Biochemist: The target is a cell wall galactomannoprotein from Akanthomyces: MRFNFRAIALSIGAAACLIHAVEASAATDAMTNIKDMIGDLDSVISKWNGKPLGSIIIAAKSQKIKKQVDKTTQIFQDMGKRTILDERELITAAAGALKNLGQATATLLQAKDQFFKLPMGSAIVFGILKALESSANKMTKQIVSGAPFGLEAEEKAMQSQVAEVFKKTLASFE

The starting minibinder is: MFSEEEREELREIDSETLERMFEMFGRAYRENFDDGNEDEFDARMAAFRRELEEELEEFKRRRRR

In silico complex, binder last:
Amino acid sequence: MRFNFRAIALSIGAAACLIHAVEASAATDAMTNIKDMIGDLDSVISKWNGKPLGSIIIAAKSQKIKKQVDKTTQIFQDMGKRTILDERELITAAAGALKNLGQATATLLQAKDQFFKLPMGSAIVFGILKALESSANKMTKQIVSGAPFGLEAEEKAMQSQVAEVFKKTLASFE
Amino acid sequence: MFSEEEREELREIDSETLERMFEMFGRAYRENFDDGNEDEFDARMAAFRRELEEELEEFKRRRRR
Repeated sequence: MRFNFRAIALSIGAAACLIHAVEASAATDAMTNIKDMIGDLDSVISKWNGKPLGSIIIAAKSQKIKKQVDKTTQIFQDMGKRTILDERELITAAAGALKNLGQATATLLQAKDQFFKLPMGSAIVFGILKALESSANKMTKQIVSGAPFGLEAEEKAMQSQVAEVFKKTLASFE
Repeated sequence: MFSEEEREELREIDSETLERMFEMFGRAYRENFDDGNEDEFDARMAAFRRELEEELEEFKRRRRR
């Protein structure tokens, strides 16, 4: 094996390409999962009857979303700089997640009075929002840091939209 | 009405998970709504614990019918 320097270099290059392709697919799948989990949370909040047990389900699902976001942040961190080919499906999934985030936060605001009737209801809302905001901002920061040449502005715009959604939603519950 | 997945999650909630959630809620309350009234905080937390435990027990009874 040490006699063929070109074969060693080709093997290293092939392994790096395979590792990168797996990570790009995993990033898209993870983002799609985040999108779907936010959609499920939106549905749960919209159907909530205002009683304490449903608020525990809402909190538990939010915590699962946070864990998935933190895991996804690690995937982007491991990928480093991405290529335009890596972004095609990822941007579609990320846009879907942002759309679902906007809808879920609107639904949450419509349920504001139900939360405030619970003895600790406002704390449940802030606990959910602050935990998700922290993790979401870490994820979008990592996404922008690895943005392919030519997509930095678009990914920064999405980062700003995510941050604005959380900031506005938190301000509406003060 | 809870979905089947949500019902399964409720069946699996244990006291350790509930305590973590109550700790998170208490911390969020103090950080965002702290008016320094410890008696009000304790009363709110106690009321929430009581109401939740009653609803959870009722849920578990209905499921076993």

Structural biologist: All structures and binding changes here are computed, not measured.

Biochemist: Binder Asn32 touches target Phe126, and binder Leu52 touches target Pro52, Leu53 and Ile56. Is Asn32Tyr/Leu52Thr expected to keep, gain or lose binding?

Structural biologist: Likely to gain, so it becomes the baseline. Tyr32 adds target Lys130, while Thr52 loses Pro52. The ring may cover Phe126 better, though neither mutation is isolated.

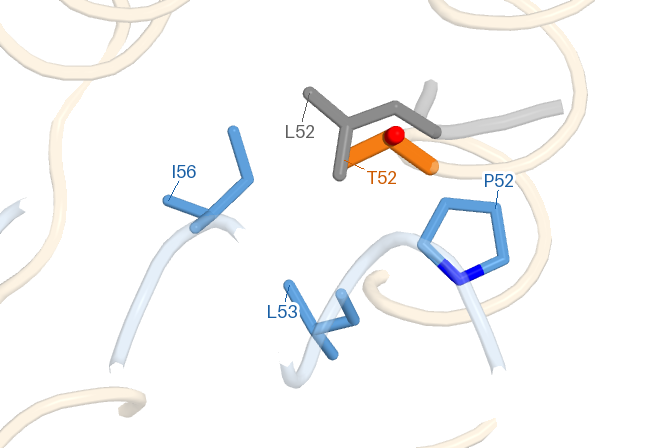
Leu52Thr (old side chain gray, new orange) with target Pro52, Leu53 and Ile56 (blue). Each close-up shows one of several predicted models, with close polar atoms joined by dashes; the description keeps to bonds found in a majority of the models.

Biochemist: In helix 2, Met24 meets target Ala59 and Gln63; Phe25 meets target Ile56, Ala59 and Ile124. How does Met24Arg/Phe25Ile change predicted affinity?

Structural biologist: It drops sharply. No reliable pose emerges; adding charge and removing a ring may disrupt hydrophobic packing.

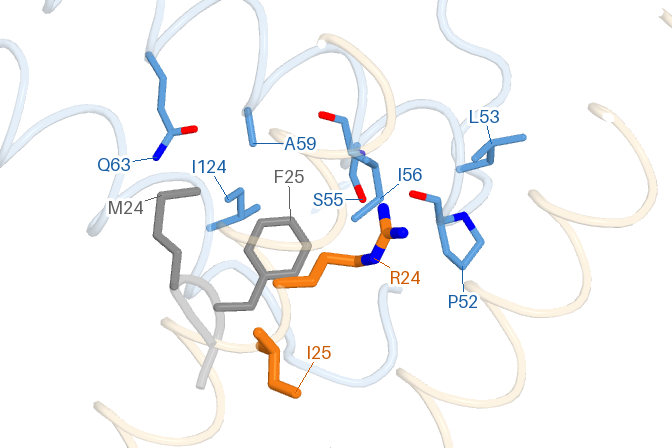
Met24Arg/Phe25Ile overlaid on the earlier pose, with target Ile56, Ala59, Gln63 and Ile124.

Biochemist: Glu6 in helix 1 touches target Val44 and Ile57; Tyr29 in helix 2 touches target Met120 and Ala123. Would binding be better or worse after Glu6Asp/Tyr29Met?

Structural biologist: Far worse, by prediction. Placement is uncertain, but both smaller residues may cover less surface.

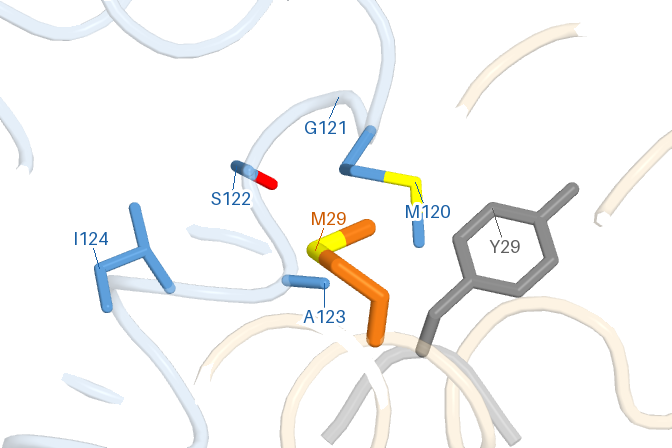
Tyr29Met overlaid on the earlier pose, with target Met120 and Ala123.

Biochemist: Met21 contacts target Ile56, Ala59 and Gln63; loop residue Phe33 contacts target Ser122, Ala123 and Phe126. Is Met21Gln/Phe33His predicted to bind worse than the baseline?

Structural biologist: Yes, much worse, without a dependable pose. Making two hydrophobic contacts more polar may be costly.

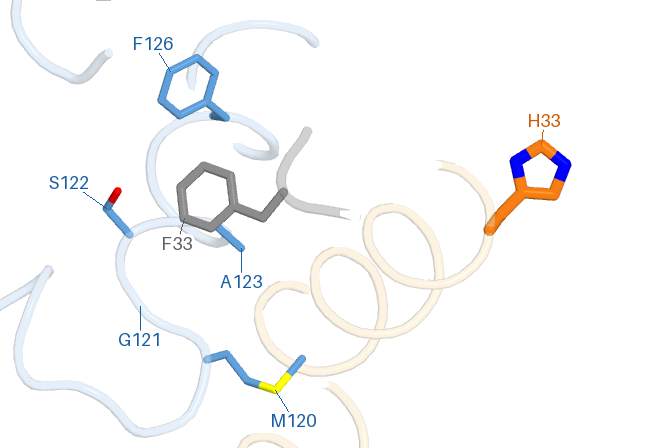
Phe33His overlaid on the earlier pose, with target Ser122, Ala123 and Phe126.

Biochemist: Would Arg20Tyr/Phe33His be a step backward? It repeats that loop mutation, and Arg20 has no steady partner.

Structural biologist: No, a predicted step forward, and the new baseline. Tyr20 hydrogen-bonds to target Gln63, perhaps supplying the gain, while His33 only grazes target Ala123. Histidine's acceptability here casts suspicion on Met21Gln earlier.

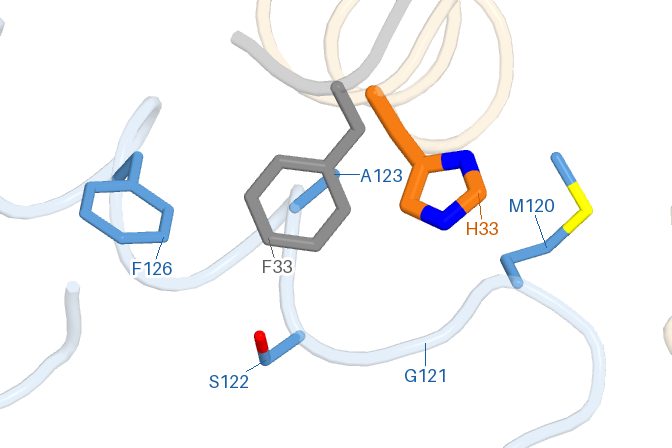
Phe33His with target Ser122, Ala123 and Phe126.

Biochemist: Glu23 has no lasting contact, while Phe25 lies against target Ser55, Ile56, Ala59 and Ile124. Should Glu23Asp/Phe25Ile bind worse than the baseline?

Structural biologist: Yes, worse in the model. Ile25 touches target Met120 and Ile124 but leaves the other three, suggesting the ring is needed to span both target helices.

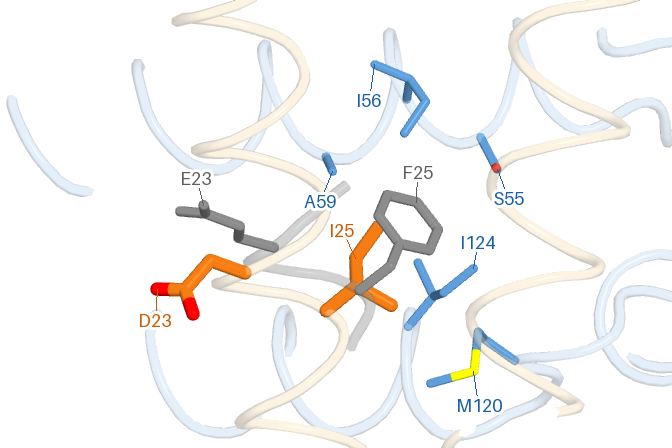
Glu23Asp/Phe25Ile with target Ile56, Ala59, Met120 and Ile124.

Biochemist: Ala28 rests on target Ala123 and Ile124, and Tyr29 on target Met120. Is Ala28Ser/Tyr29Met expected to keep, gain or lose binding?

Structural biologist: Likely to lose a great deal. The binder shifts, with Ser28 meeting target Ile12, and Met29 meeting target Met120 and Ile124. The original pair may help seat helix 2.

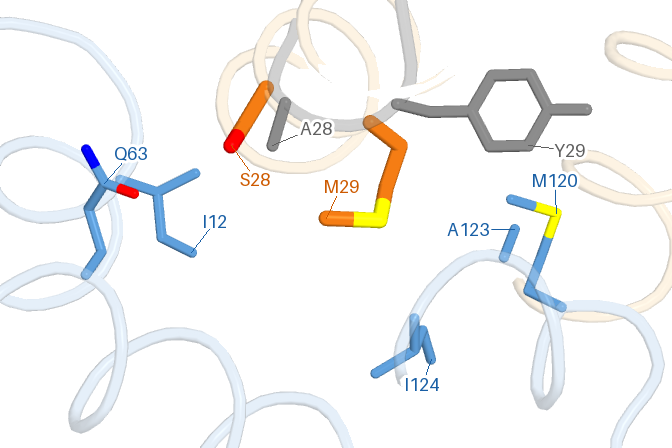
Ala28Ser/Tyr29Met, the old binder overlaid on the new pose, with target Ile12, Met120 and Ile124.

Biochemist: Glu6 now touches target Ile57 and Lys61, near the target's like-charged Asp40. How does Glu6Asp/Ala28Ser, replacing that alanine again, change predicted affinity?

Structural biologist: It probably lowers it. Asp6 forms a salt bridge with Lys61, and Ser28 hydrogen-bonds to the target backbone at Ala123 and Gly127. These bonds may not repay the cost of shedding water.

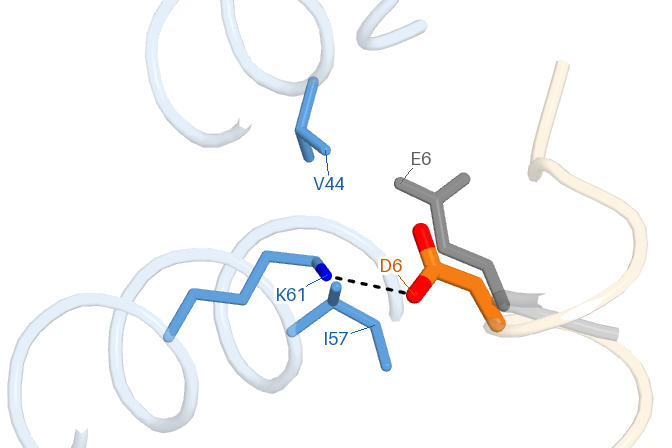
Glu6Asp with target Val44, Ile57 and Lys61.

Biochemist: Glu9 in helix 1 forms a salt bridge with target Lys64; Ala28 still meets target Ala123 and Ile124. Better or worse after Glu9Tyr/Ala28Ser?

Structural biologist: Worse, the model suggests. The pose moves: Tyr9 meets target Ile57 and Lys61, while Ser28 merely brushes target Met120 and Ala123. Serine may suit this nonpolar patch poorly.

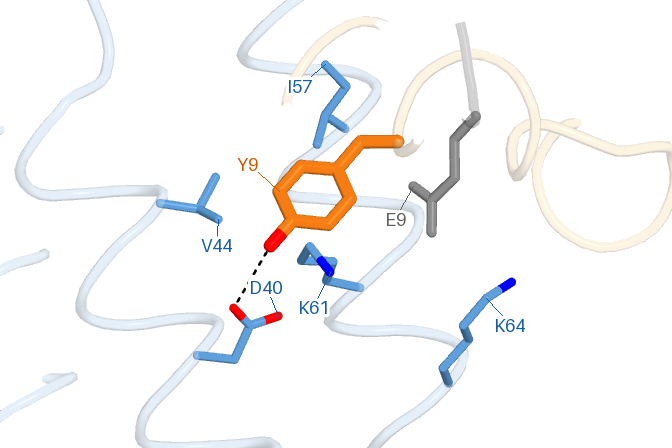
Glu9Tyr with target Ile57, Lys61 and Lys64.

Biochemist: Glu9Tyr/Met45Asp removes the same salt bridge and changes a helix 3 contact with target Met120. Is this mutant predicted to bind worse?

Structural biologist: No, better, and it becomes the baseline. Tyr9 lies on target Ala60, and Asp45 still touches Met120. These contacts don't readily explain the gain, but it points to Ala28Ser as the previous mutant's liability.

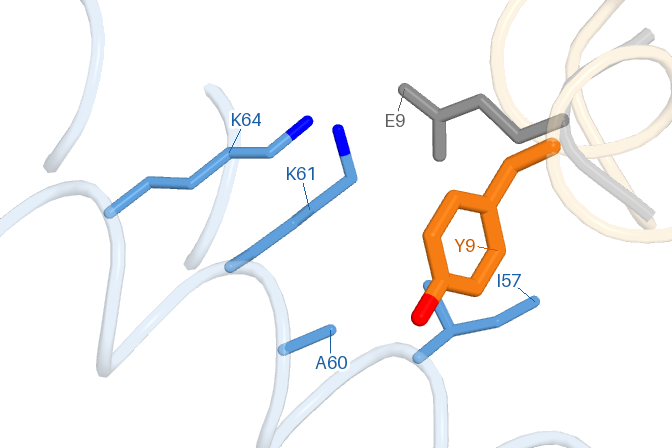
Glu9Tyr with target Ala60 and Lys64.

Biochemist: Met24 now contacts target Gln63 and Ile124, and Gly26 skims target Met120. Would Met24Arg/Gly26Ala be a step backward?

Structural biologist: Yes, predicted binding worsens greatly, with no clear placement. Arginine's charge may be unwelcome beside Ile124, though alanine could contribute.

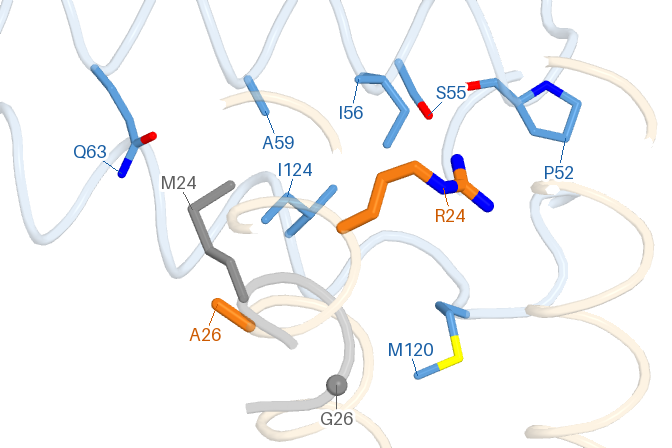
Met24Arg/Gly26Ala overlaid on the earlier pose, with target Gln63, Met120 and Ile124.

Biochemist: Both Met24 and Ala28 lean on target Ile124. Should Met24Arg/Ala28Ser bind worse than the baseline?

Structural biologist: Yes, far worse by prediction. In a shifted pose, Arg24 hardly reaches target Ile124 and Gly127, Ser28 grazes target Ala123, and binder Tyr20 loses its hydrogen bond. This patch seems to prefer nonpolar partners.

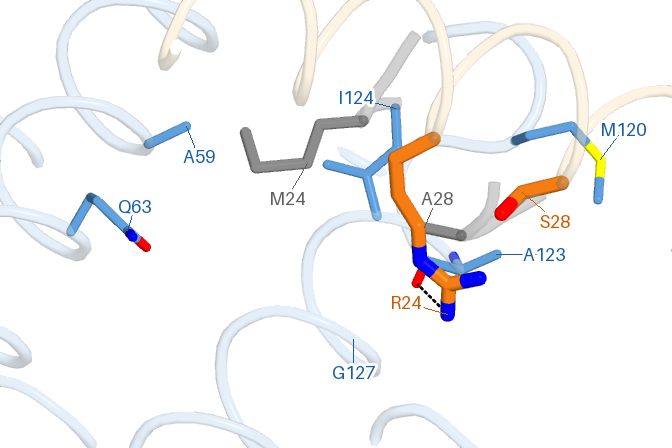
Met24Arg/Ala28Ser with target Ala123, Ile124 and Gly127.

Biochemist: In the binder's loops, Phe2 covers target Leu53, Gly54 and Ile57, while Gly36 has no regular partner. Is Phe2Tyr/Gly36Val expected to keep, gain or lose binding?

Structural biologist: Likely to keep it, so the baseline stays. Tyr2 retains only Ile57, and Val36 remains unengaged. New contacts elsewhere, including binder Leu18 on target Ile56, may offset the losses.

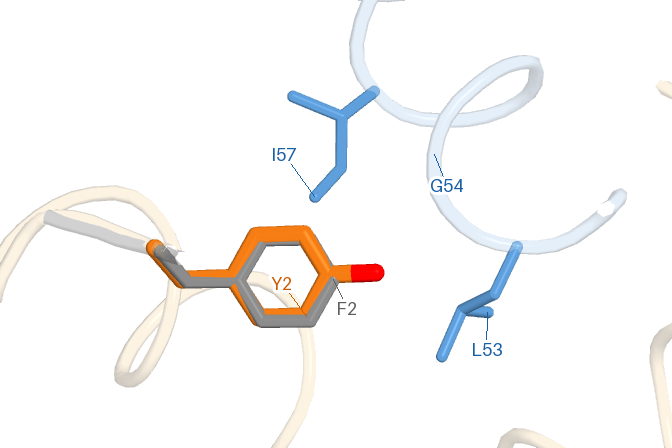
Phe2Tyr with target Leu53, Gly54 and Ile57.

Biochemist: How does Phe2Tyr/Met24Arg change predicted affinity? It alters that same ring and the methionine against target Gln63 and Ile124.

Structural biologist: It falls steeply, leaving no trustworthy pose. Since Phe2Tyr is tolerated alongside Gly36Val, arginine is the likelier cause.

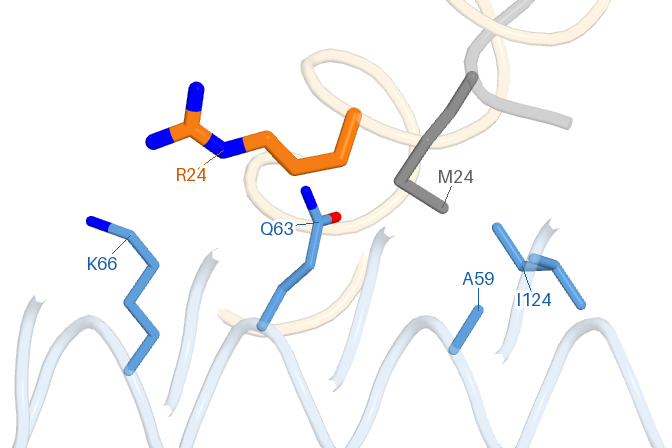
Met24Arg overlaid on the earlier pose, with target Gln63, Lys66 and Ile124.

Biochemist: In helix 3, Phe41 touches target Met120, and Phe48 touches target Pro52, Ile56, Pro119 and Met120. Better or worse after Phe41Leu/Phe48Tyr?

Structural biologist: Much worse, as modelled. Leu41 makes no steady contact, and Tyr48 trades Ile56 and Met120 for target Ile124. Taking both rings off Met120 may explain it.

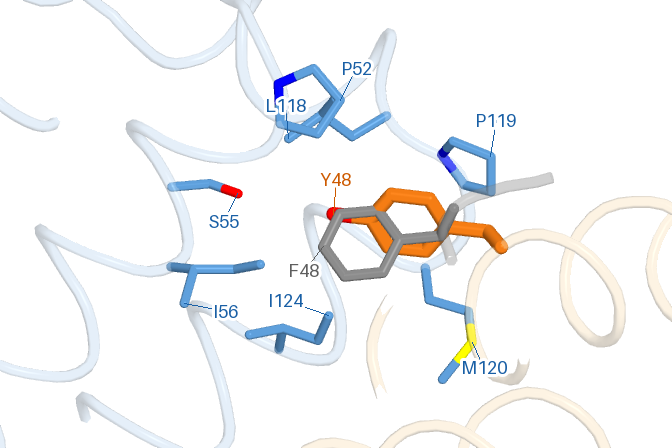
Phe48Tyr with target Pro52, Ile56, Pro119, Met120 and Ile124.

Biochemist: Tyr32 sits against target Phe126 and Gly127, and Leu56 against target Leu53. Is Tyr32Trp/Leu56Trp predicted to bind worse?

Structural biologist: Yes, far worse. Tryptophan may be too bulky at either site, but there is no convincing pose to show which.

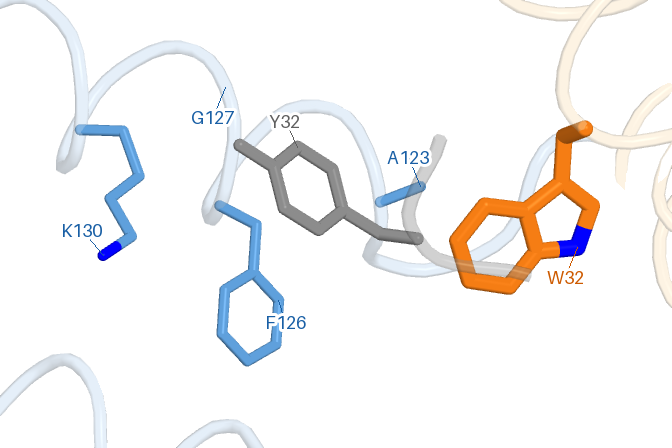
Tyr32Trp overlaid on the earlier pose, with target Phe126 and Gly127.

Biochemist: Glu5 pairs with target Lys61 near target Asp40, and Met24 still meets target Gln63 and Ile124. Would Glu5Asp/Met24Leu be a step backward?

Structural biologist: Yes, a large predicted loss, with placement unresolved. Aspartate may lack the reach for the salt bridge, or branched leucine may fit less well than flexible methionine.

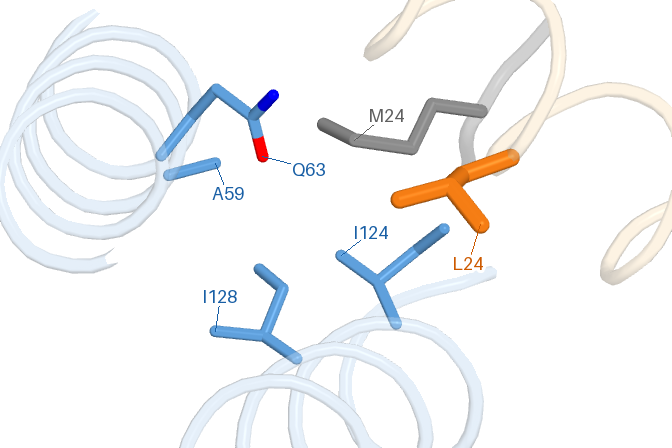
Met24Leu with target Ala59, Gln63 and Ile124.

Biochemist: Which design is best overall?

Structural biologist: The one carrying Glu9Tyr/Arg20Tyr/Asn32Tyr/Phe33His/Met45Asp/Leu52Thr, predicted to bind far better than the start, with a confidently modelled interface: MFSEEEREYLREIDSETLEYMFEMFGRAYREYHDDGNEDEFDARDAAFRRETEEELEEFKRRRRR

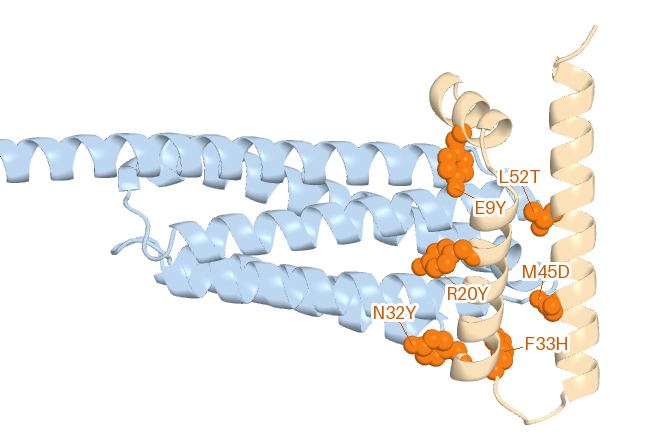
The final complex, target pale blue and binder pale orange, with side chains that differ from the start as orange spheres.

Biochemist: What does this target want from a binder?

Structural biologist: The predictions favor hydrophobic coverage of two target patches, one around Leu53, Ile56 and Ile57, the other around Met120, Ala123 and Ile124. On the binder, that means phenylalanines at 25 and 48 bridging the patches, flexible methionines at 21 and 24, a small nonpolar alanine at 28, and aromatic rings at 29 and 41 against target Met120. Binder Phe2, Leu10 and Leu56 surround target Leu53.

Around that core, each improvement includes a new binder tyrosine: Tyr9 on target Ala60, Tyr20 bonding to target Gln63, and Tyr32 on target Phe126. Binder positions 33, 45 and 52 accept polar residues.

The predictions disfavor arginine at 24, serine at 28 and loss of the ring at 25 or 29. On thinner evidence, they also disfavor glutamine at 21, the tryptophan pair, Phe41Leu/Phe48Tyr and even the conservative Glu5Asp/Met24Leu. Because every mutant carries two mutations, each single-position preference remains an inference.